Redesigning a minibinder against a Levilactobacillus flavodoxin-like protein

The starting design is a 63-residue minibinder that lays its second helix and its tail across the target, a flavodoxin-like domain-containing protein from Levilactobacillus. All structures and binding effects here are computed, and none has been tested experimentally.

Target sequence: MAVILVFSSPGETLLRGRPVPVMVGNTQRVATLIGQRLHLKPQAIVPQVPYPRTYAALLTRARQEQADQALPALEPLAPALLADPVWFLGYPVWFGDLPRPVVSLLHQAHPKVVLPFATHEGSGFGQSLTTLHQRVPTAQIYPGLPIRGSRVDRAACAVDHWLQQYSTSSLIKKEID

Starting binder: MSEKEIKRELIKKLEKLKEEVEEYGKENGLEEEAEDIADYLEIYINKLYHEIGEPQKSKKDII

A model of the two together, with the target as the first chain:
């Protein structure tokens, strides 16, 4: 069995360099596509202090958190979810790296397998996979799925292709079957 | 050449192909299809970076 854990910030996001409001964050939408194919409900990584909904305020707080190497407090997640050995871990790439709430999560649990998926607007995963390896060095981290957030409406085929690539992995096959 | 060096060269070729496909599509009214192809190429580029243990260089450092 696997869990889908996703951090996503609703409110304004960049579309071709311009802030636009969205009802559901792009990373959450990718998590939903994955969950539909795996018959799993995505579980949200929720900071106790919500991020601001405007892009400018979000950027200010996120920049400060990165500079401070902050570990924002999270709403509790069920211990059974955190004990799952296989994580599909979703996040937007912020400053080329993991958002700080995701780093907070990684202080709470040590999965055996991580399949990362990330939304970005040109950076791919950036340095986030390096940070992930550093935070959970005992986990096997699979090549992840990078999705351009502005193109999430066309992500279904890429999601299918990515999941198909890992259906031949013994760990993924065991966890899916 | 080592397997790692061969994979670095393949990454360079795929990155160039991705840029060429995106540019061709934009110039010829096939932007959506070209970007679909580029999304697939990005999956394989990311997989190769993972296999050689190197971070992909970021083009943009924003949210």
């Amino acid at each position: 069995m696997a869990v889908i854990l996703v951090f996503s910030s609703p409110g304004e996001t960049l579309l071709r360099g311009r802030p636009v409001p969205v009802m559901v964050g792009n990373t959450q939408r990718v998590a939903t596509l994955i969950g539909q194919r795996l018959h799993l409900k995505p579980q949200a990584i929720v900071p106790q202090v919500p991020y601001p909904r405007t892009y400018a305020a979000l950027l200010t707080r996120a920049r400060q958190e990165q500079a401070d190497q902050a570990l924002p407090a999270l709403e509790p997640l069920a211990p059974a979810l955190l004990a799952d050995p296989v994580w599909f871990l979703g996040y937007p790439v912020w400053f080329g790296d993991l958002p700080r709430p995701v780093v907070s999560l990684l202080h709470q649990a040590h999965p055996k397998v991580v399949l990362p998926f990330a939304t970005h607007e040109g950076s791919g995963f950036g340095q986030s996979l390096t940070t992930l390896h550093q935070r959970v060095p005992t986990a096997q981290i699979y090549p992840g799925l990078p999705i351009r957030g502005s193109r999430v409406d066309r992500a279904a085929c890429a999601v299918d292709h990515w999941l198909q690539q890992y259906s031949t992995s013994s760990l993924i096959k065991k966890e899916i079957d | 050449m080592s397997e790692k060096e061969i994979k670095r060269e393949l990454i360079k070729k795929l990155e160039k192909l991705k840029e060429e496909v995106e540019e061709y599509g934009k110039e010829n009214g096939l932007e959506e299809e070209a970007e679909d192809i580029a999304d697939y190429l990005e999956i394989y580029i990311n997989k190769l970076y993972h296999e050689i243990g190197e971070p992909q260089k970021s083009k943009k450092d924003i949210i």

At one end of that helix, the binder's acidic E32, E35, D36 and D39 face the target's R151 and R154. In the middle, binder Y40, I43 and Y44 cover target L145, A158 and H161. The binder's tail ends with I63, nestled among target Y55, L58, L59, W94 and F95. Each step makes changes to the incumbent, the best binder so far.

The first step combines I43->V, N46->Y and H50->F. I43 rests on target L145 and A158, while N46 and H50 hydrogen-bond to the target backbone at G144 and I141. The modelled interface deteriorates, and the binder cannot be placed reliably. Lost packing or crowding by the new rings could be responsible.

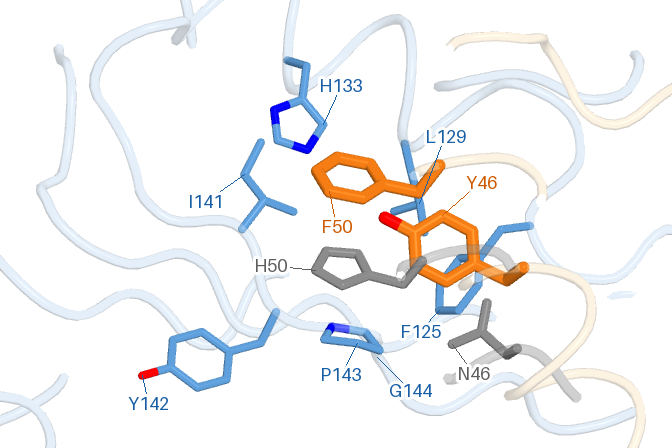
N46->Y and H50->F, with old side chains in gray, new ones in orange, and target residues including F125, I141 and P143 in blue. In every panel, a dashed line is a polar contact in that particular model; the text goes by what most predictions agree on, which may be fewer bonds.

Next come E32->Q, E35->W and I63->K. Both glutamates form salt bridges with target R151, and I63 occupies the hydrophobic pocket. The combination is predicted to be neutral and is not kept. Q32 hydrogen-bonds to target R154, W35 lies against R151 and R154, and K63 only grazes target Y55. Either the pocket is dispensable or the new contacts compensate.

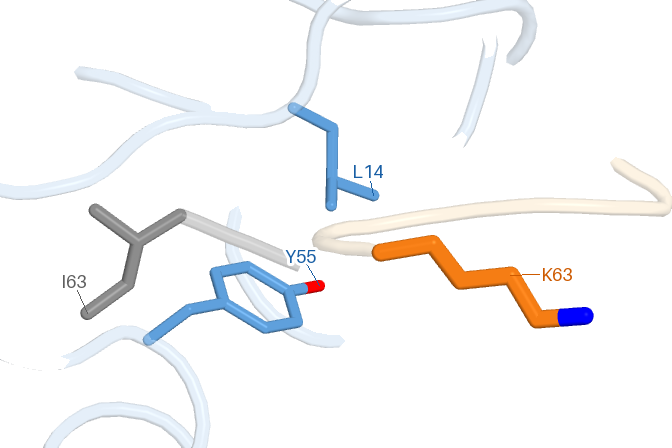
I63->K near target L14 and Y55, with the old binder laid onto the new pose.

D36->Y, I43->L and I63->M replace an aspartate paired with target R151 and R154, along with the isoleucines on target L145 and in the pocket. This variant is less likely to bind, by the model, and has no dependable pose. The two isoleucine swaps are chemically mild, so the lost charge is a plausible suspect.

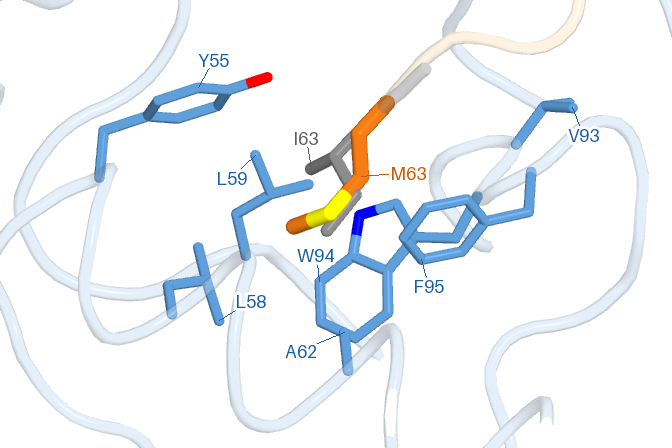
I63->M among target Y55, L58, L59, W94 and F95.

Another step makes K18->E, D36->W and I43->S. K18 sits near the like charge of target R148, while D36 and I43 hold their salt bridges and hydrophobic packing. The result is a predicted loss, with the binder's position uncertain. Any relief of repulsion may be outweighed by removing an acid and putting serine against a nonpolar surface.

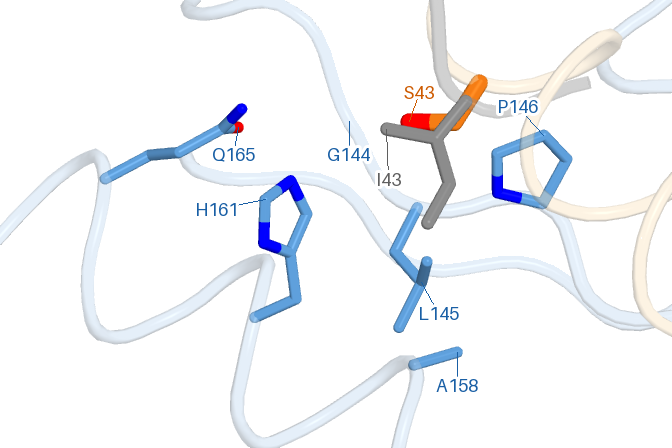
I43->S beside target L145, P146, A158 and H161.

D36->W is then paired with Y44->Q, which replaces a ring that leans on and hydrogen-bonds to target H161. The pair is predicted to be deleterious, again without a trustworthy pose. Position 43 is untouched this time, which adds to the suspicion that D36 matters, though its effect is not isolated.

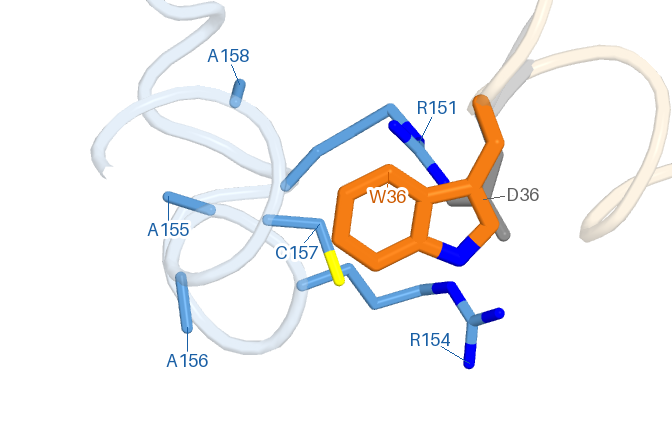
D36->W near target R151 and R154, with the variant laid onto the earlier pose.

K47->G removes a side chain that lies on target P143. Predicted binding is about the same, so the starting design stays. Glycine hardly reaches P143 and binder Y44 loses target H161, but binder D39 gains a salt bridge to target R148. These shifts may cancel out.

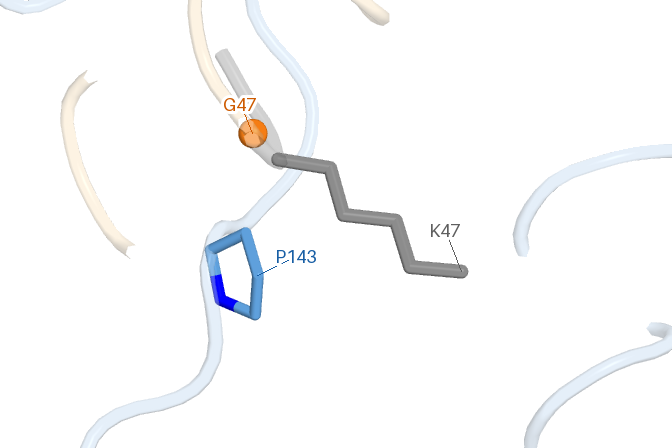
K47->G next to target P143.

Y40->W enlarges an aromatic residue resting on target H161. The modelled interface improves, and this becomes the incumbent. Tryptophan keeps H161 and also covers target C157 and A158, while binder E35 and D39 pick up contacts with target R148. This lone change earns the credit, probably because its broader ring covers more of the target helix.

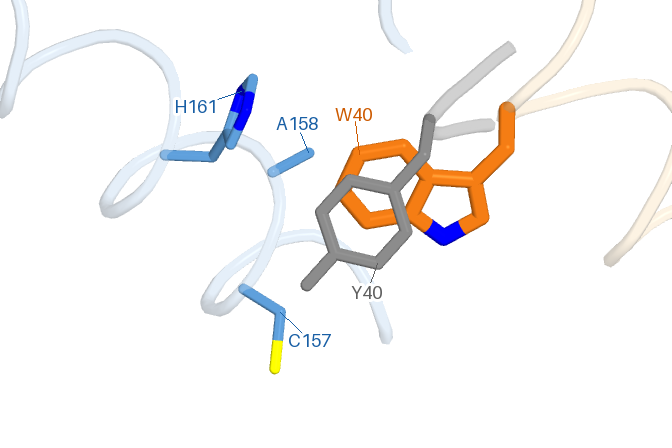
Y40->W against target C157, A158 and H161.

On that background come H50->K and I62->V. H50 touches target I141, Y142 and P143, and I62 makes a backbone hydrogen bond with target F95. The step is predicted to be neutral and is set aside. K50 finds no stable partner, while V62 keeps the backbone bond and reaches target E121. The binder shifts, and fresh contacts elsewhere may offset the missing histidine.

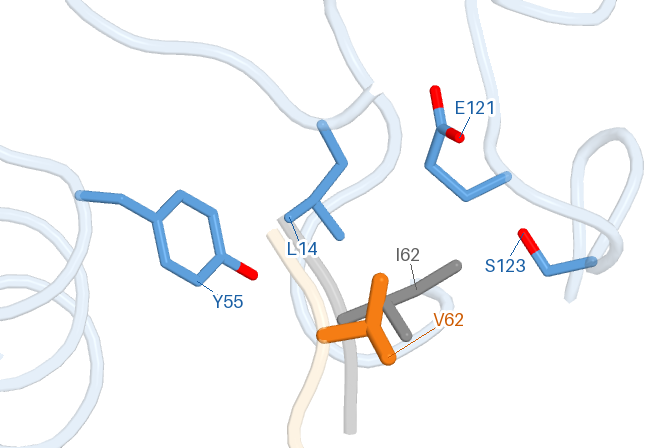
I62->V near target L14, Y55, E121 and S123.

E32->Y, I62->L and I63->W follow. In this incumbent, E32 only brushes target R16, R151 and R154, I62 bonds to the backbone of target F95, and I63 fills the pocket. The predicted loss is large, and no reliable placement emerges. Tryptophan may be too big for the pocket, although the other changes could contribute.

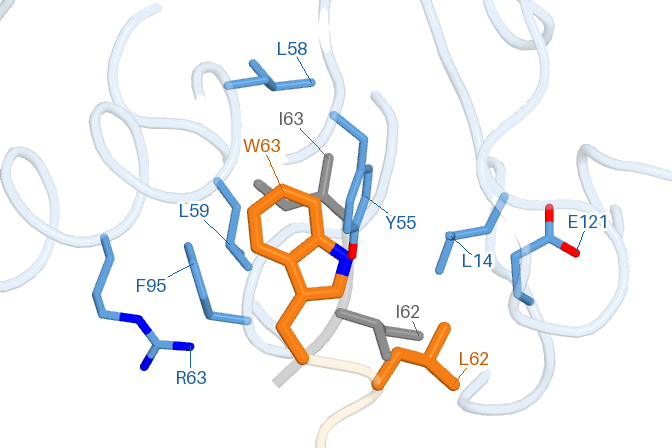
I63->W and I62->L near target Y55, L59 and F95, with the variant laid onto the earlier pose.

N46->E alters a residue that touches target F125 and hydrogen-bonds to the backbone of G144. The variant is predicted to bind more weakly. Glutamate contacts target F125 and P146 without that bond, and binder E35 and D39 let go of target R148. A likely cost is holding an unpaired charge against nonpolar rings.

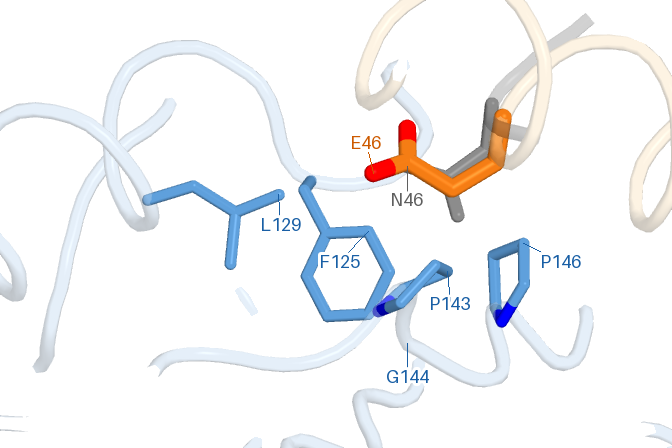
N46->E beside target F125, G144 and P146.

E31->L changes a helix residue with no lasting target contact. The modelled interface is about as good as before, and the incumbent stands. Leucine meets target R16, and binder D61 gains backbone bonds with target F95 and G96. The contacts do not explain why these additions bring no benefit.

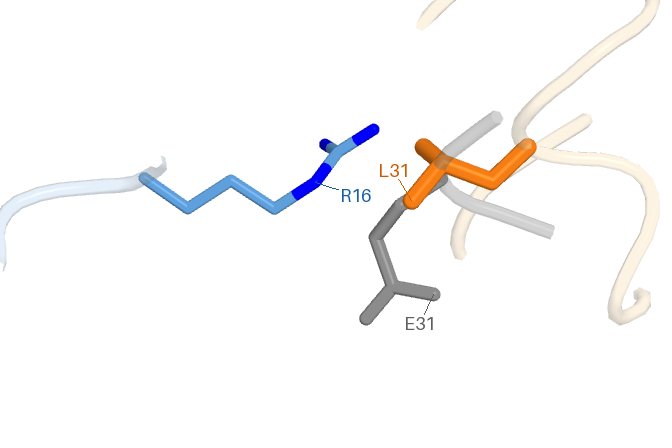
E31->L next to target R16.

E3->K and K57->P alter the first helix and the tail, where neither old residue steadily touches the target. The pair is predicted to be beneficial and is carried forward. K3 still has no steady contact and P57 just skims target S123, but neighbouring binder Q56 now rests on S123 and forms a backbone bond with target G126. Proline may stiffen the tail in a useful shape, though K3 could also play a part.

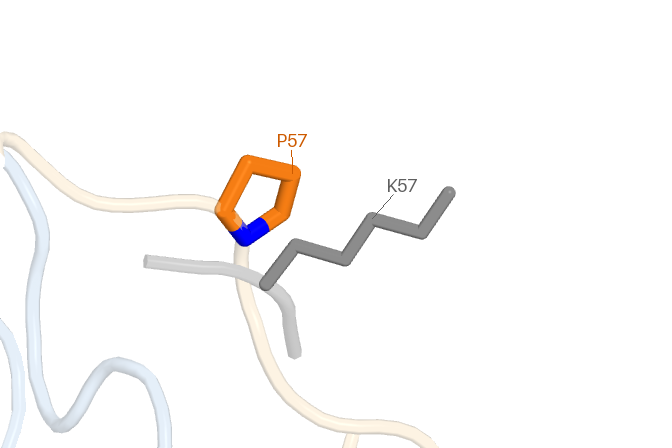
K57->P, with no target residue close enough to be drawn.

The next step makes E22->I, D36->A and I43->K. E22 pairs with target R148, D36 with target R151 and R154, and I43 now sits on target L145 and P146. The design is far less likely to bind, by the model, and its pose is unresolved. It probably suffers from losing acids that face arginines while adding a charge to a hydrophobic patch.

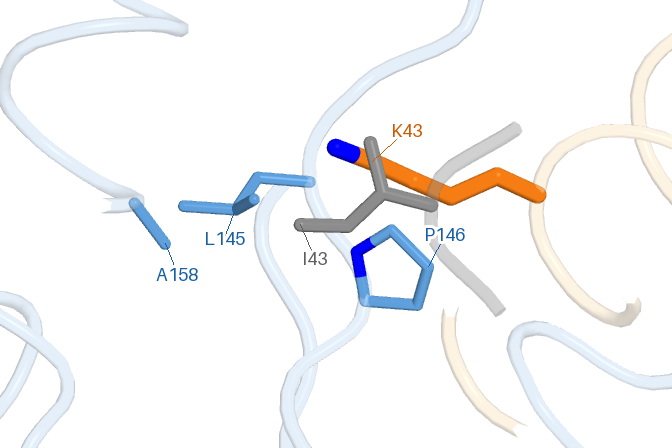
I43->K beside target L145, P146 and A158.

L30->I, N46->A and I62->E arrive together. L30 is a loop residue with no stable target contact, N46 touches target F125, G144 and P146, and I62 bonds to the backbone of target F95. The predicted gain is large, and all three enter the incumbent. I30 still lacks a partner, A46 sits on target P146, and E62 keeps the backbone bond. Binder E42 gains a hydrogen bond to target H120 and a salt bridge to R148. A small residue at 46 may let the helix settle differently, but no single change can be credited. The bond to target G144 appears dispensable.

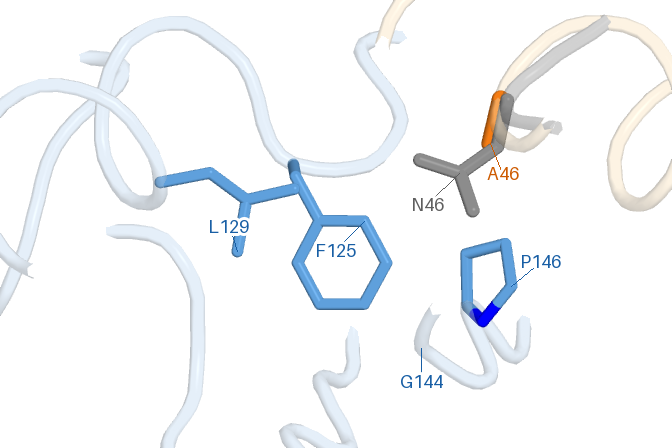
N46->A near target F125, G144 and P146.

E35->Y and I63->M replace a salt-bridge partner of target R151 and the pocket isoleucine. Predicted binding hardly moves, so neither is kept. Tyrosine still lies against R151, and methionine touches the same pocket residues as isoleucine. Preserved packing seems to be enough at these positions.

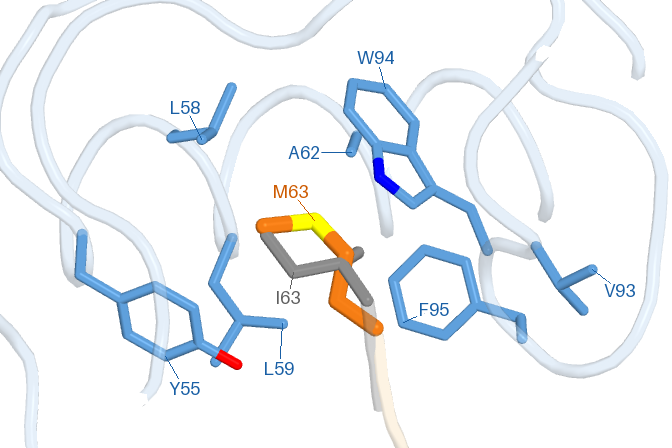
I63->M surrounded by target Y55, L58, L59, W94 and F95.

W40->D, H50->T and E62->S act on the ring covering target C157, A158 and H161, the histidine on target I141 to P143, and the tail residue bonded to target F95. The modelled interface deteriorates sharply. D40 pairs with target R151 instead of covering the helix, T50 retains only target P143, and S62 keeps the backbone bond. Binder E42 also loses target H120. Given the earlier gain from tryptophan, its removal is probably a major cause.

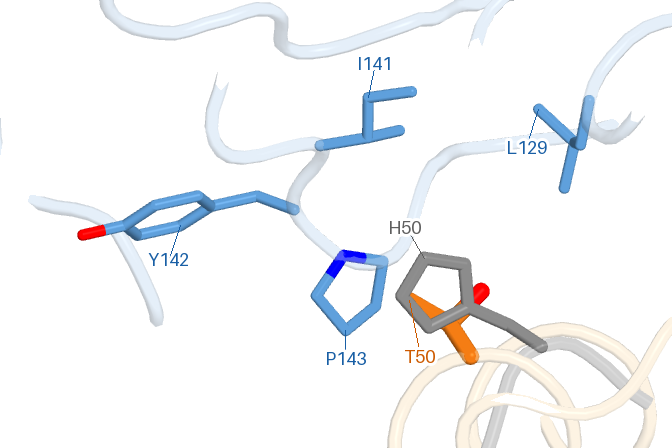
H50->T near target L129, I141, Y142 and P143.

The best design overall carries E3->K, L30->I, Y40->W, N46->A, K57->P and I62->E. It is predicted to bind much more tightly than the start, with a confidently modelled interface.

Final binder: MSKKEIKRELIKKLEKLKEEVEEYGKENGIEEEAEDIADWLEIYIAKLYHEIGEPQPSKKDEI

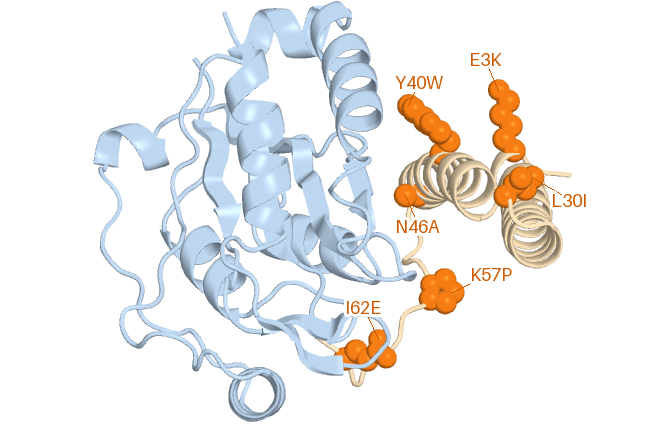
The final complex, with the target in pale blue, the binder in pale orange, and side chains that differ from the start as orange spheres.

Against this target, the predictions favor a helix with a broad aromatic ring at binder position 40, where tryptophan is the only individually demonstrated gain in the model. They also favor acids facing target R148, R151 and R154, notably binder D36 and E42, and isoleucine at 43 against target L145 and P146. Every step replacing D36 or I43 is a predicted loss, though always alongside other changes. Binder positions 31, 35 and 47 look more tolerant.

On evidence from combined changes, the predictions also favor a small alanine at binder 46 and a tail with proline at 57, backbone bonds from Q56 and E62, and a medium-sized hydrophobic residue at 63. They argue against glutamate at 46 and, less directly, against a polar residue at 43, a small acid at 40 or tryptophan at 63.